# Mutating an antibody Fv against a DUF465 domain-containing protein

The target, a DUF465 domain-containing protein from Alphaproteobacteria: MSTDISECITLAKAELQVAKQKIAAELSDYPTPVAGCDAQFNHLLAQRHRVNAALEALAAAPHVPTPRQPE

The starting Fv: VH: EVQLEQSGAELMKPGASVKISCKATGYSITDDETEWIKQRPGHSLEWIGEIDHSAGFTYYNEKVKGKVTFTADASSNTAYMQLSSLTSEDSAVYYCARSGTAMDYWGQGTTLTVSS VL: DIELTQSPATLSVTPGDSVSLSCRASQSVDEYLHWYQQKSHESPRLLIKYTDTLESGIPSRFSGSGSGTDFTLSINSVETEDFGVYFCQQSSSLHSTFGGGTKLDIK

A model of the two together, with the target as the first chain:
Amino acid sequence: MSTDISECITLAKAELQVAKQKIAAELSDYPTPVAGCDAQFNHLLAQRHRVNAALEALAAAPHVPTPRQPE
Amino acid sequence: EVQLEQSGAELMKPGASVKISCKATGYSITDDETEWIKQRPGHSLEWIGEIDHSAGFTYYNEKVKGKVTFTADASSNTAYMQLSSLTSEDSAVYYCARSGTAMDYWGQGTTLTVSS
Amino acid sequence: DIELTQSPATLSVTPGDSVSLSCRASQSVDEYLHWYQQKSHESPRLLIKYTDTLESGIPSRFSGSGSGTDFTLSINSVETEDFGVYFCQQSSSLHSTFGGGTKLDIK
């Protein structure tokens, strides 16, 4: 059934949203940067960038080639 | 089709509080972060903070702690920013923006004027 | 806070000229540098994200380059609709910051 791929993508989006919530919780619980800044905190931000980029890619429609001209 | 519609201009007295709304259409606010940005006349853009609607967590620029509160209402798909104890320094245009990778959609801005 | 310094502050050009706008960060922001255009009395509009990724719907005459602390927005053959203020923004740290802007004026 061709919807199998669509279902997989939907589940992947759902898992990525869970990852966002976990990252947000960790960011919220992170100690205020009073005693030091922090490669681990910035790593969490980088992970959030990765997850958001993945969600954006899964939301974007792929380019559809023009049927009148083979490319 | 993604659109952020902000509440209208406000004229306020010093010491008052104001609540600016940002209604999203074309997406669910629970799917993305909402950013708030301040722009005073003749100044650059200043990031105020963000709210992660799905987790309900907020992050504020240190410079605005105690002045600003973010809230949201998922049923109306609307984010809010409340500013308290207004001074003339708060006179600015305030924007909300959708954030994922970058701020790809912005509200039209809400002009706040605080004068005696 | 990560400071972003944009130069020049104002740039006057004739339509058809090609220009480069500079954004310099006080520390590395990796690739998490984005560019926005703001026309008079309008909201900012995203042009480039992650240093060099052109946002959908933005004309291909816009491009971004750089890395770390030095970033450039290039406009090949400026059109009259391009006049306005350009801001860079970093999202490498929690406390996101914007540059002071470069105003692109008609000569």

The site is helical. Heavy-chain glutamates pair with target K20 and R48, CDR-H2 covers target A24, CDR-H3 meets target N52 and E56, and the light chain surrounds target H49. Numbering is sequential along each chain. All structures and binding effects here are computed, not measured.

## Design 1: heavy-chain F57W + light-chain Y50W

Heavy-chain F57 rests on target A24 and S28, while light-chain Y50 packs against and hydrogen-bonds to target H49. As a result of these mutations, predicted affinity decreases. No reliable pose emerges, though one or both tryptophans may be too bulky.

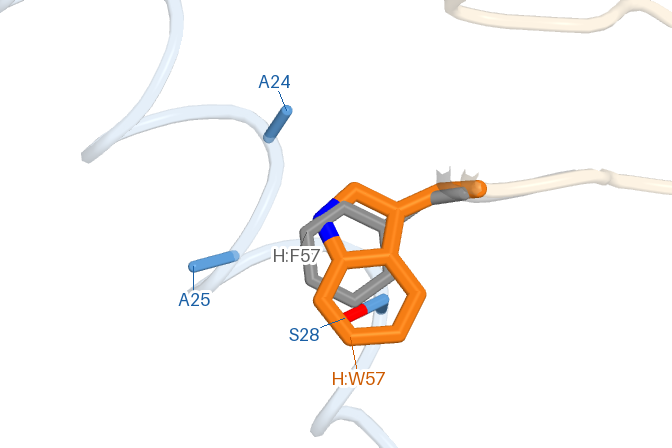
Heavy-chain F57W near target A24, A25 and S28, with the old side chain gray, the new one orange and target residues blue. The close-ups each come from a single predicted structure, whose polar contacts are dashed; a bond that most other predictions lack is treated as absent in the text.

## Design 2: heavy-chain D32Y + light-chain S91G

Heavy-chain D32 grazes target K20; light-chain S91 makes backbone and side-chain hydrogen bonds to target H49. The predicted effect on binding is neutral, so the starting design stays. Tyrosine still grazes K20, and glycine keeps the backbone bond, suggesting the serine hydroxyl is dispensable.

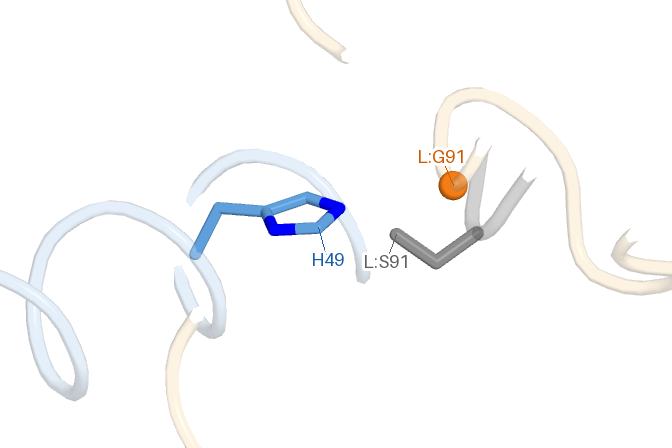
Light-chain S91G beside target H49.

## Design 3: heavy-chain D31E + light-chain S91A

Heavy-chain D31 has a backbone hydrogen bond to target K20, and light-chain S91 bonds to target H49. Computationally, this pair binds comparably to the starting design and is not kept. Alanine retains only the backbone bond. New backbone bonds link heavy-chain E31 to target Q17 and heavy-chain S54 to target Q21, without net benefit.

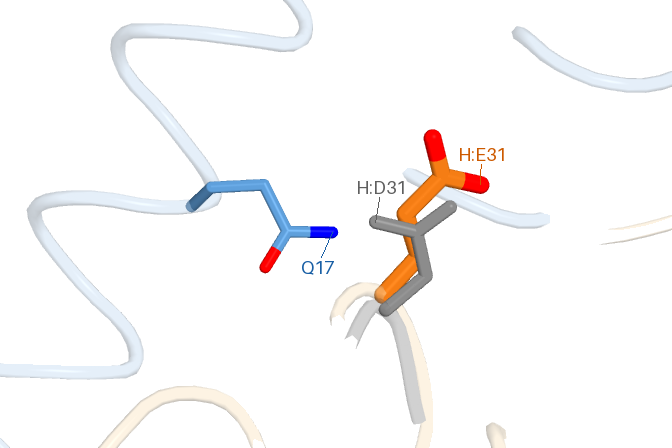
Heavy-chain D31E beside target Q17.

## Design 4: heavy-chain D31S + light-chain Y32M

Heavy-chain D31 makes its backbone bond to target K20, and light-chain Y32 lies against target H49. With these mutations, predicted affinity falls. The pose is uncertain; losing either the aromatic ring or the negative charge near K20 could be responsible.

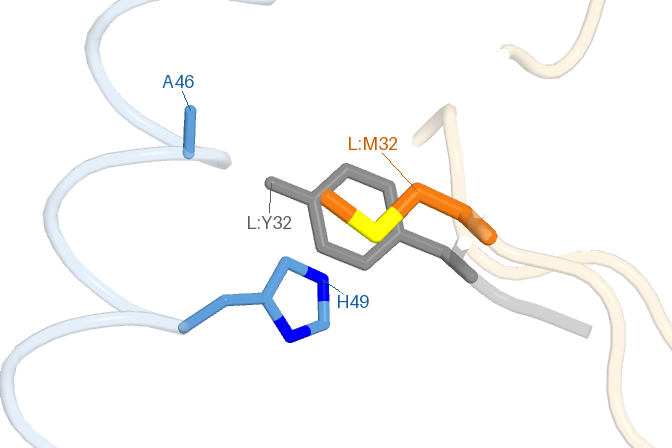
Light-chain Y32M near target A46 and H49.

## Design 5: heavy-chain F57I + light-chain S93L

Heavy-chain F57 covers target A24 and S28; light-chain S93 brushes target L45. The modelled effect on binding is neutral, and neither mutation is kept. Isoleucine covers the same patch, so a ring seems optional there. Leucine only skims target N42 and L45, and light-chain S91 loses a hydrogen bond to target H49.

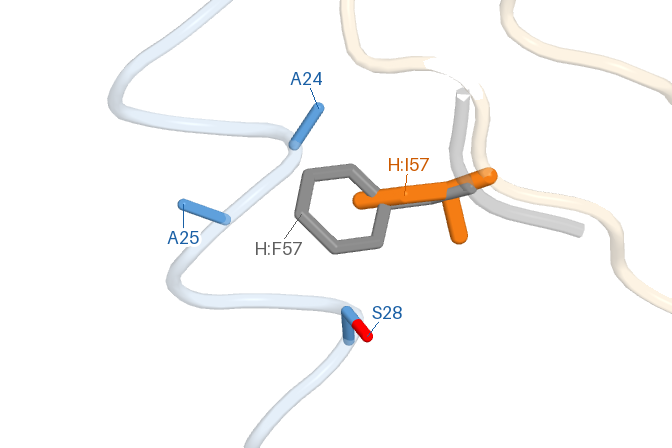
Heavy-chain F57I near target A24, A25 and S28.

## Design 6: light-chain Y32W + S91R

Both original residues engage target H49, tyrosine by packing and serine by hydrogen bonding. Computationally, this variant binds less favorably than the starting design. It has no dependable pose, but two larger side chains might crowd the histidine.

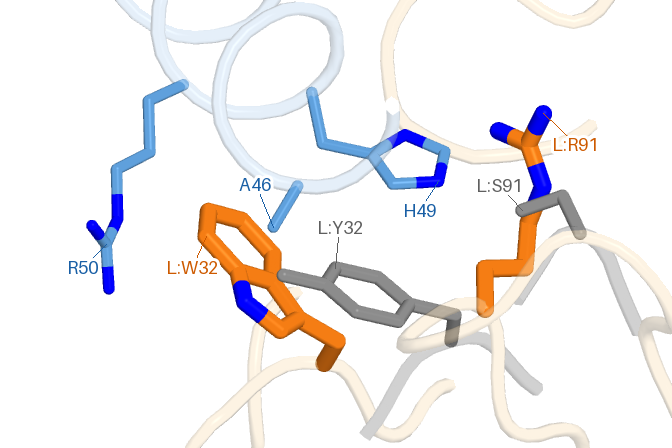
Light-chain Y32W + S91R near target A46, H49 and R50.

## Design 7: heavy-chain D32Y + light-chain E31K

Heavy-chain D32 only grazes target K20, and light-chain E31 has no stable target contact. As a result of the pair, predicted affinity increases, making this the best design so far. The contacts at both positions are unchanged and do not explain it. Altered overall charge may help, but neither mutation is tested alone.

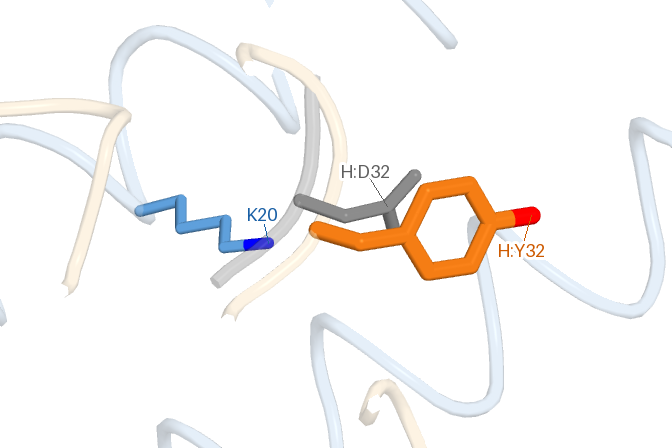
Heavy-chain D32Y beside target K20.

## Design 8: heavy-chain T101R + light-chain Y50F

Heavy-chain T101 sits against target N52 and A53 and hydrogen-bonds to target E56; light-chain Y50 packs and bonds with target H49. The predicted effect on binding, judged against design 7, is a large reduction. The pose is unresolved. Arginine may not fit threonine's space, and phenylalanine lacks tyrosine's hydrogen-bonding hydroxyl.

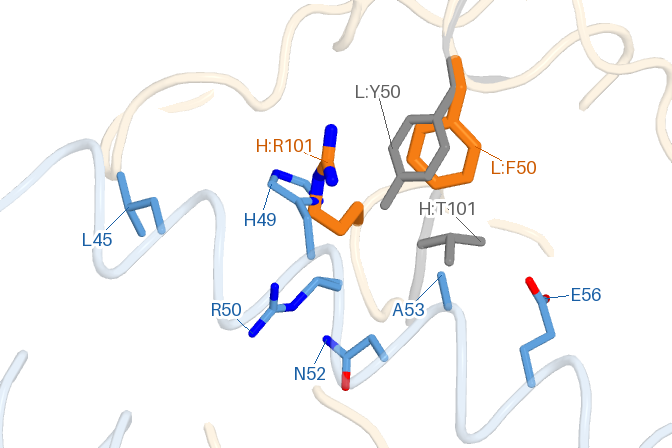
Heavy-chain T101R + light-chain Y50F, overlaid on the earlier pose, near target H49, N52, A53 and E56.

## Design 9: heavy-chain T101P + light-chain S93P

Heavy-chain T101 bonds to target E56, while light-chain S93 lightly contacts target L45. Computationally, the double proline binds far less favorably than design 7. It cannot be placed reliably; proline removes each hydroxyl and backbone NH, and could distort either loop.

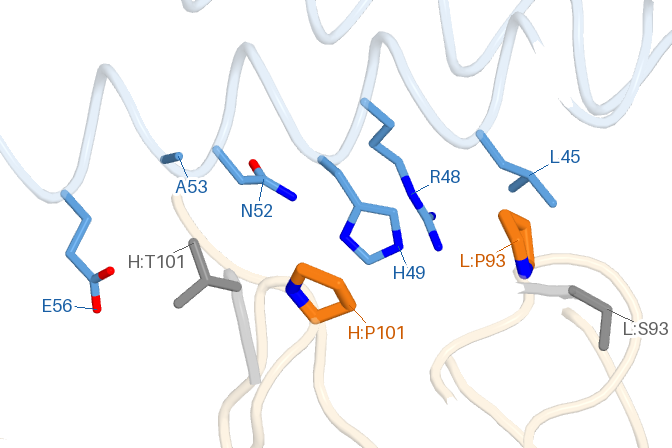
Heavy-chain T101P + light-chain S93P, overlaid on the earlier pose, near target L45, N52, A53 and E56.

## Design 10: heavy-chain S54L + light-chain S92W

Heavy-chain S54 skims target K20, Q21 and A24; light-chain S92 skims target L45. With these mutations, predicted affinity decreases. Leucine packs against target Q17 and Q21 and tryptophan against target N42, but light-chain Y50 loses its packing with target H49. Covering polar amides with hydrophobic groups may be poor compensation.

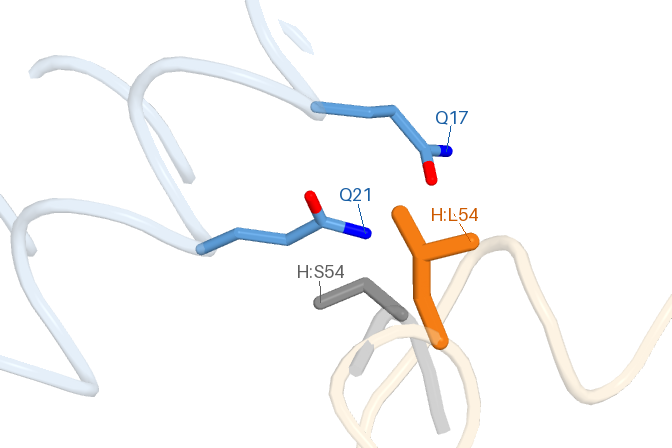
Heavy-chain S54L near target Q17 and Q21, with the old binder overlaid on the new pose.

## Design 11: heavy-chain Y32Q + T101N

Heavy-chain Y32 grazes target K20, and heavy-chain T101 contacts target N52, A53 and E56. The predicted effect on binding is a reduction, so design 7 stays. No trustworthy pose results. Asparagine is polar too, but may not reproduce threonine's branched shape.

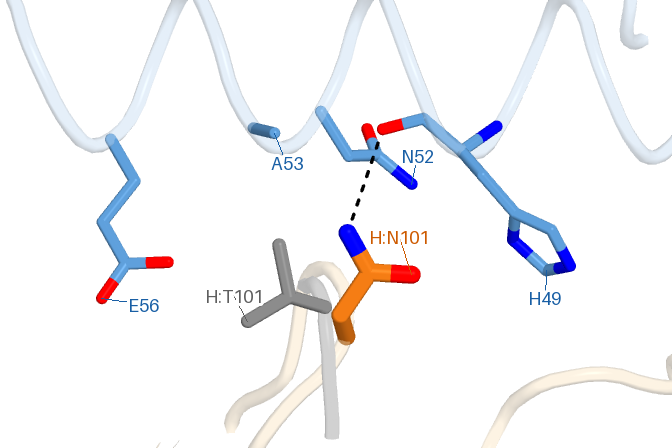
Heavy-chain T101N near target H49, N52, A53 and E56.

## Design 12: heavy-chain H53S + light-chain S96Y

Neither original residue contacts the target consistently. Computationally, this variant binds more favorably than design 7 and becomes the best design so far. The tyrosine hydrogen-bonds to target R48, while heavy-chain S53 makes no steady contact. Heavy-chain E33 and Y59 gain packing with target R48 and F41, respectively, and heavy-chain D104 no longer sits near the like-charged target E56. Tyrosine's longer reach plausibly helps, though H53S may act indirectly.

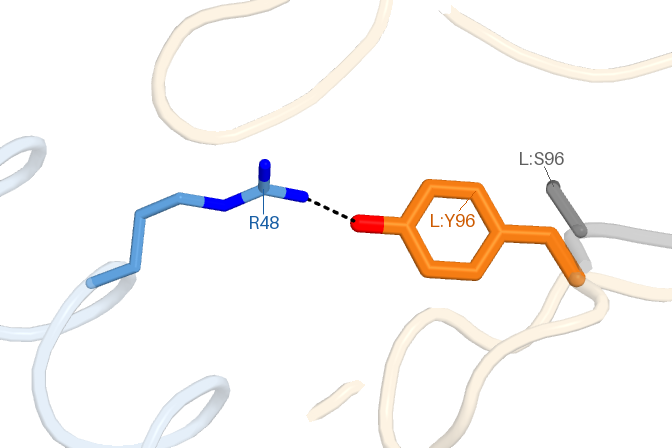
Light-chain S96Y beside target R48.

## Design 13: heavy-chain D31E + S54G

Heavy-chain D31 has a backbone bond to target K20, and heavy-chain S54 brushes target Q21. As a result of these mutations, predicted affinity increases, and both are carried forward. Glutamate and glycine make backbone bonds to target Q17 and Q21, respectively. Similar bonds bring no net gain in design 3, so the new salt bridges may matter more: heavy-chain D52 with target K20, and heavy-chain E33 with target R48. Glycine perhaps lets the loop settle closer.

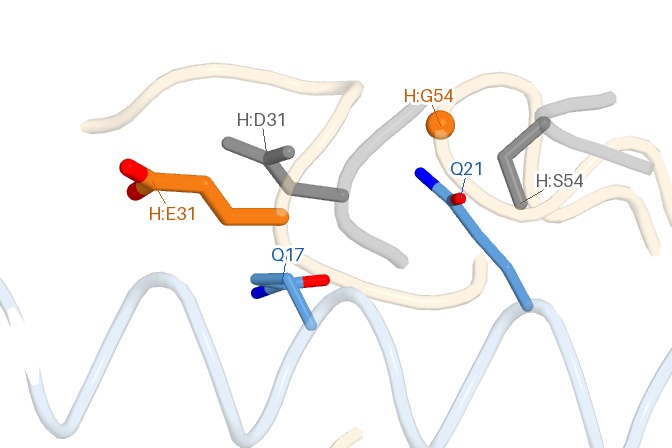
Heavy-chain D31E + S54G near target Q17 and Q21.

## Design 14: heavy-chain T101H + light-chain Q27K

Heavy-chain T101 now packs against target A53 and E56 and bonds to the latter; light-chain Q27 has no stable contact. The predicted effect on binding, against design 13, is a large reduction. Histidine only grazes target H49, N52 and E56, so losing threonine's fit and hydrogen bond is the likelier cause.

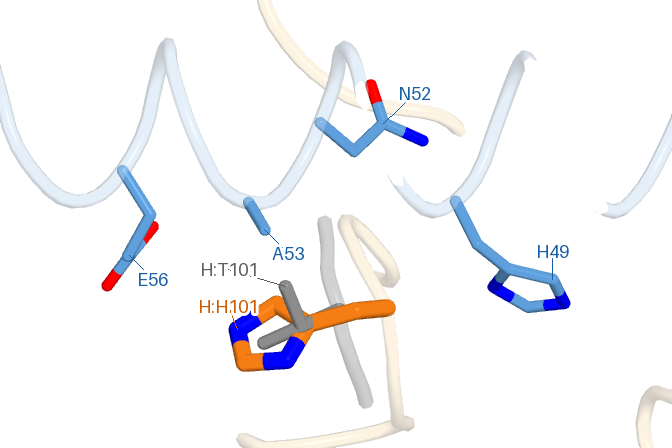
Heavy-chain T101H near target H49, N52, A53 and E56.

## Design 15: heavy-chain A55N + light-chain L94Q

Heavy-chain A55 nestles against target K20 and Q21, and light-chain L94 against target F41 and L45. Computationally, this variant binds far less favorably than design 13. Both amides make only glancing contact, and heavy-chain E31 and E33 lose hydrogen bonds to target Q17 and N52. Either position, or both, may need nonpolar packing.

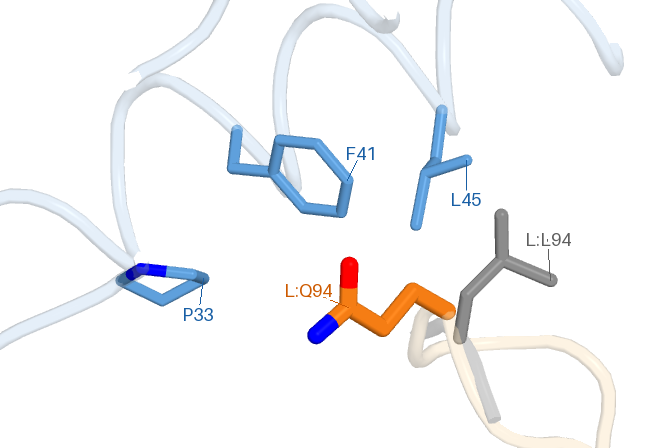
Light-chain L94Q near target P33, F41 and L45.

## Design 16: heavy-chain D52G + light-chain S91Y

Heavy-chain D52 forms a salt bridge with target K20; light-chain S91 bonds to target H49. With these mutations, predicted affinity drops sharply. Tyrosine keeps the backbone bond and packs against H49, but glycine loses the bridge, and heavy-chain E33 loses its hold on target R48. The missing charge pairs probably outweigh the added packing.

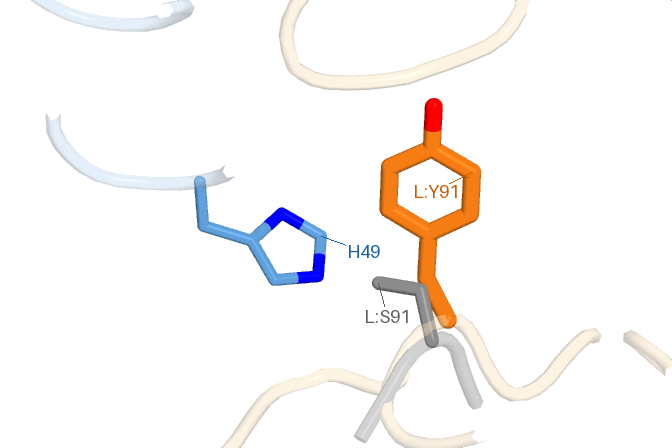
Light-chain S91Y beside target H49.

## The final design and what the predictions favor

Design 13 is the overall best, carrying heavy-chain D31E + D32Y + H53S + S54G and light-chain E31K + S96Y. It is predicted to bind far better than the start, with moderate confidence in the modelled interface.

Its sequence: VH: EVQLEQSGAELMKPGASVKISCKATGYSITEYETEWIKQRPGHSLEWIGEIDSGAGFTYYNEKVKGKVTFTADASSNTAYMQLSSLTSEDSAVYYCARSGTAMDYWGQGTTLTVSS VL: DIELTQSPATLSVTPGDSVSLSCRASQSVDKYLHWYQQKSHESPRLLIKYTDTLESGIPSRFSGSGSGTDFTLSINSVETEDFGVYFCQQSSSLHYTFGGGTKLDIK

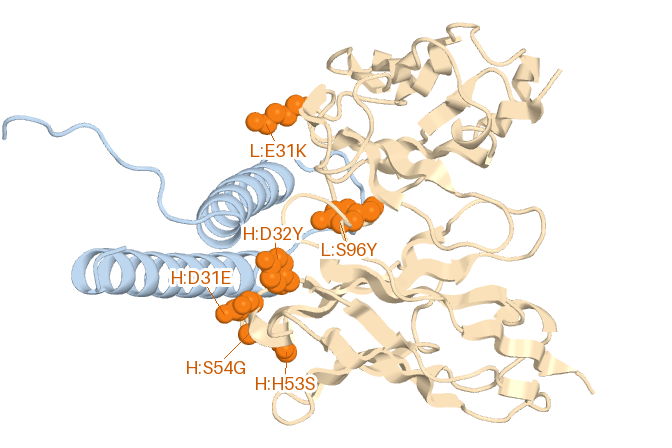
The final complex, target pale blue and binder pale orange, with side chains that differ from the start as orange spheres.

The predictions favor acids at heavy-chain 33, 50 and 52 facing target K20 and R48, with light-chain Y96 also bonding to R48. They favor light-chain Y32 and Y50 around target H49, alongside a small residue at light-chain 91. Compact heavy-chain G54 and A55 suit the surface near target Q21. Hydrophobic packing comes from phenylalanine or isoleucine at heavy-chain 57 over target A24, and from light-chain L94 on target F41 and L45. Heavy-chain T101 and light-chain K49 supply partners for target E56.

Because the mutations come in pairs, individual blame is an inference. Still, the predictions argue against replacing heavy-chain T101, adding bulk around target H49, making the nonpolar contacts polar, or removing the acids that meet the target's basic residues.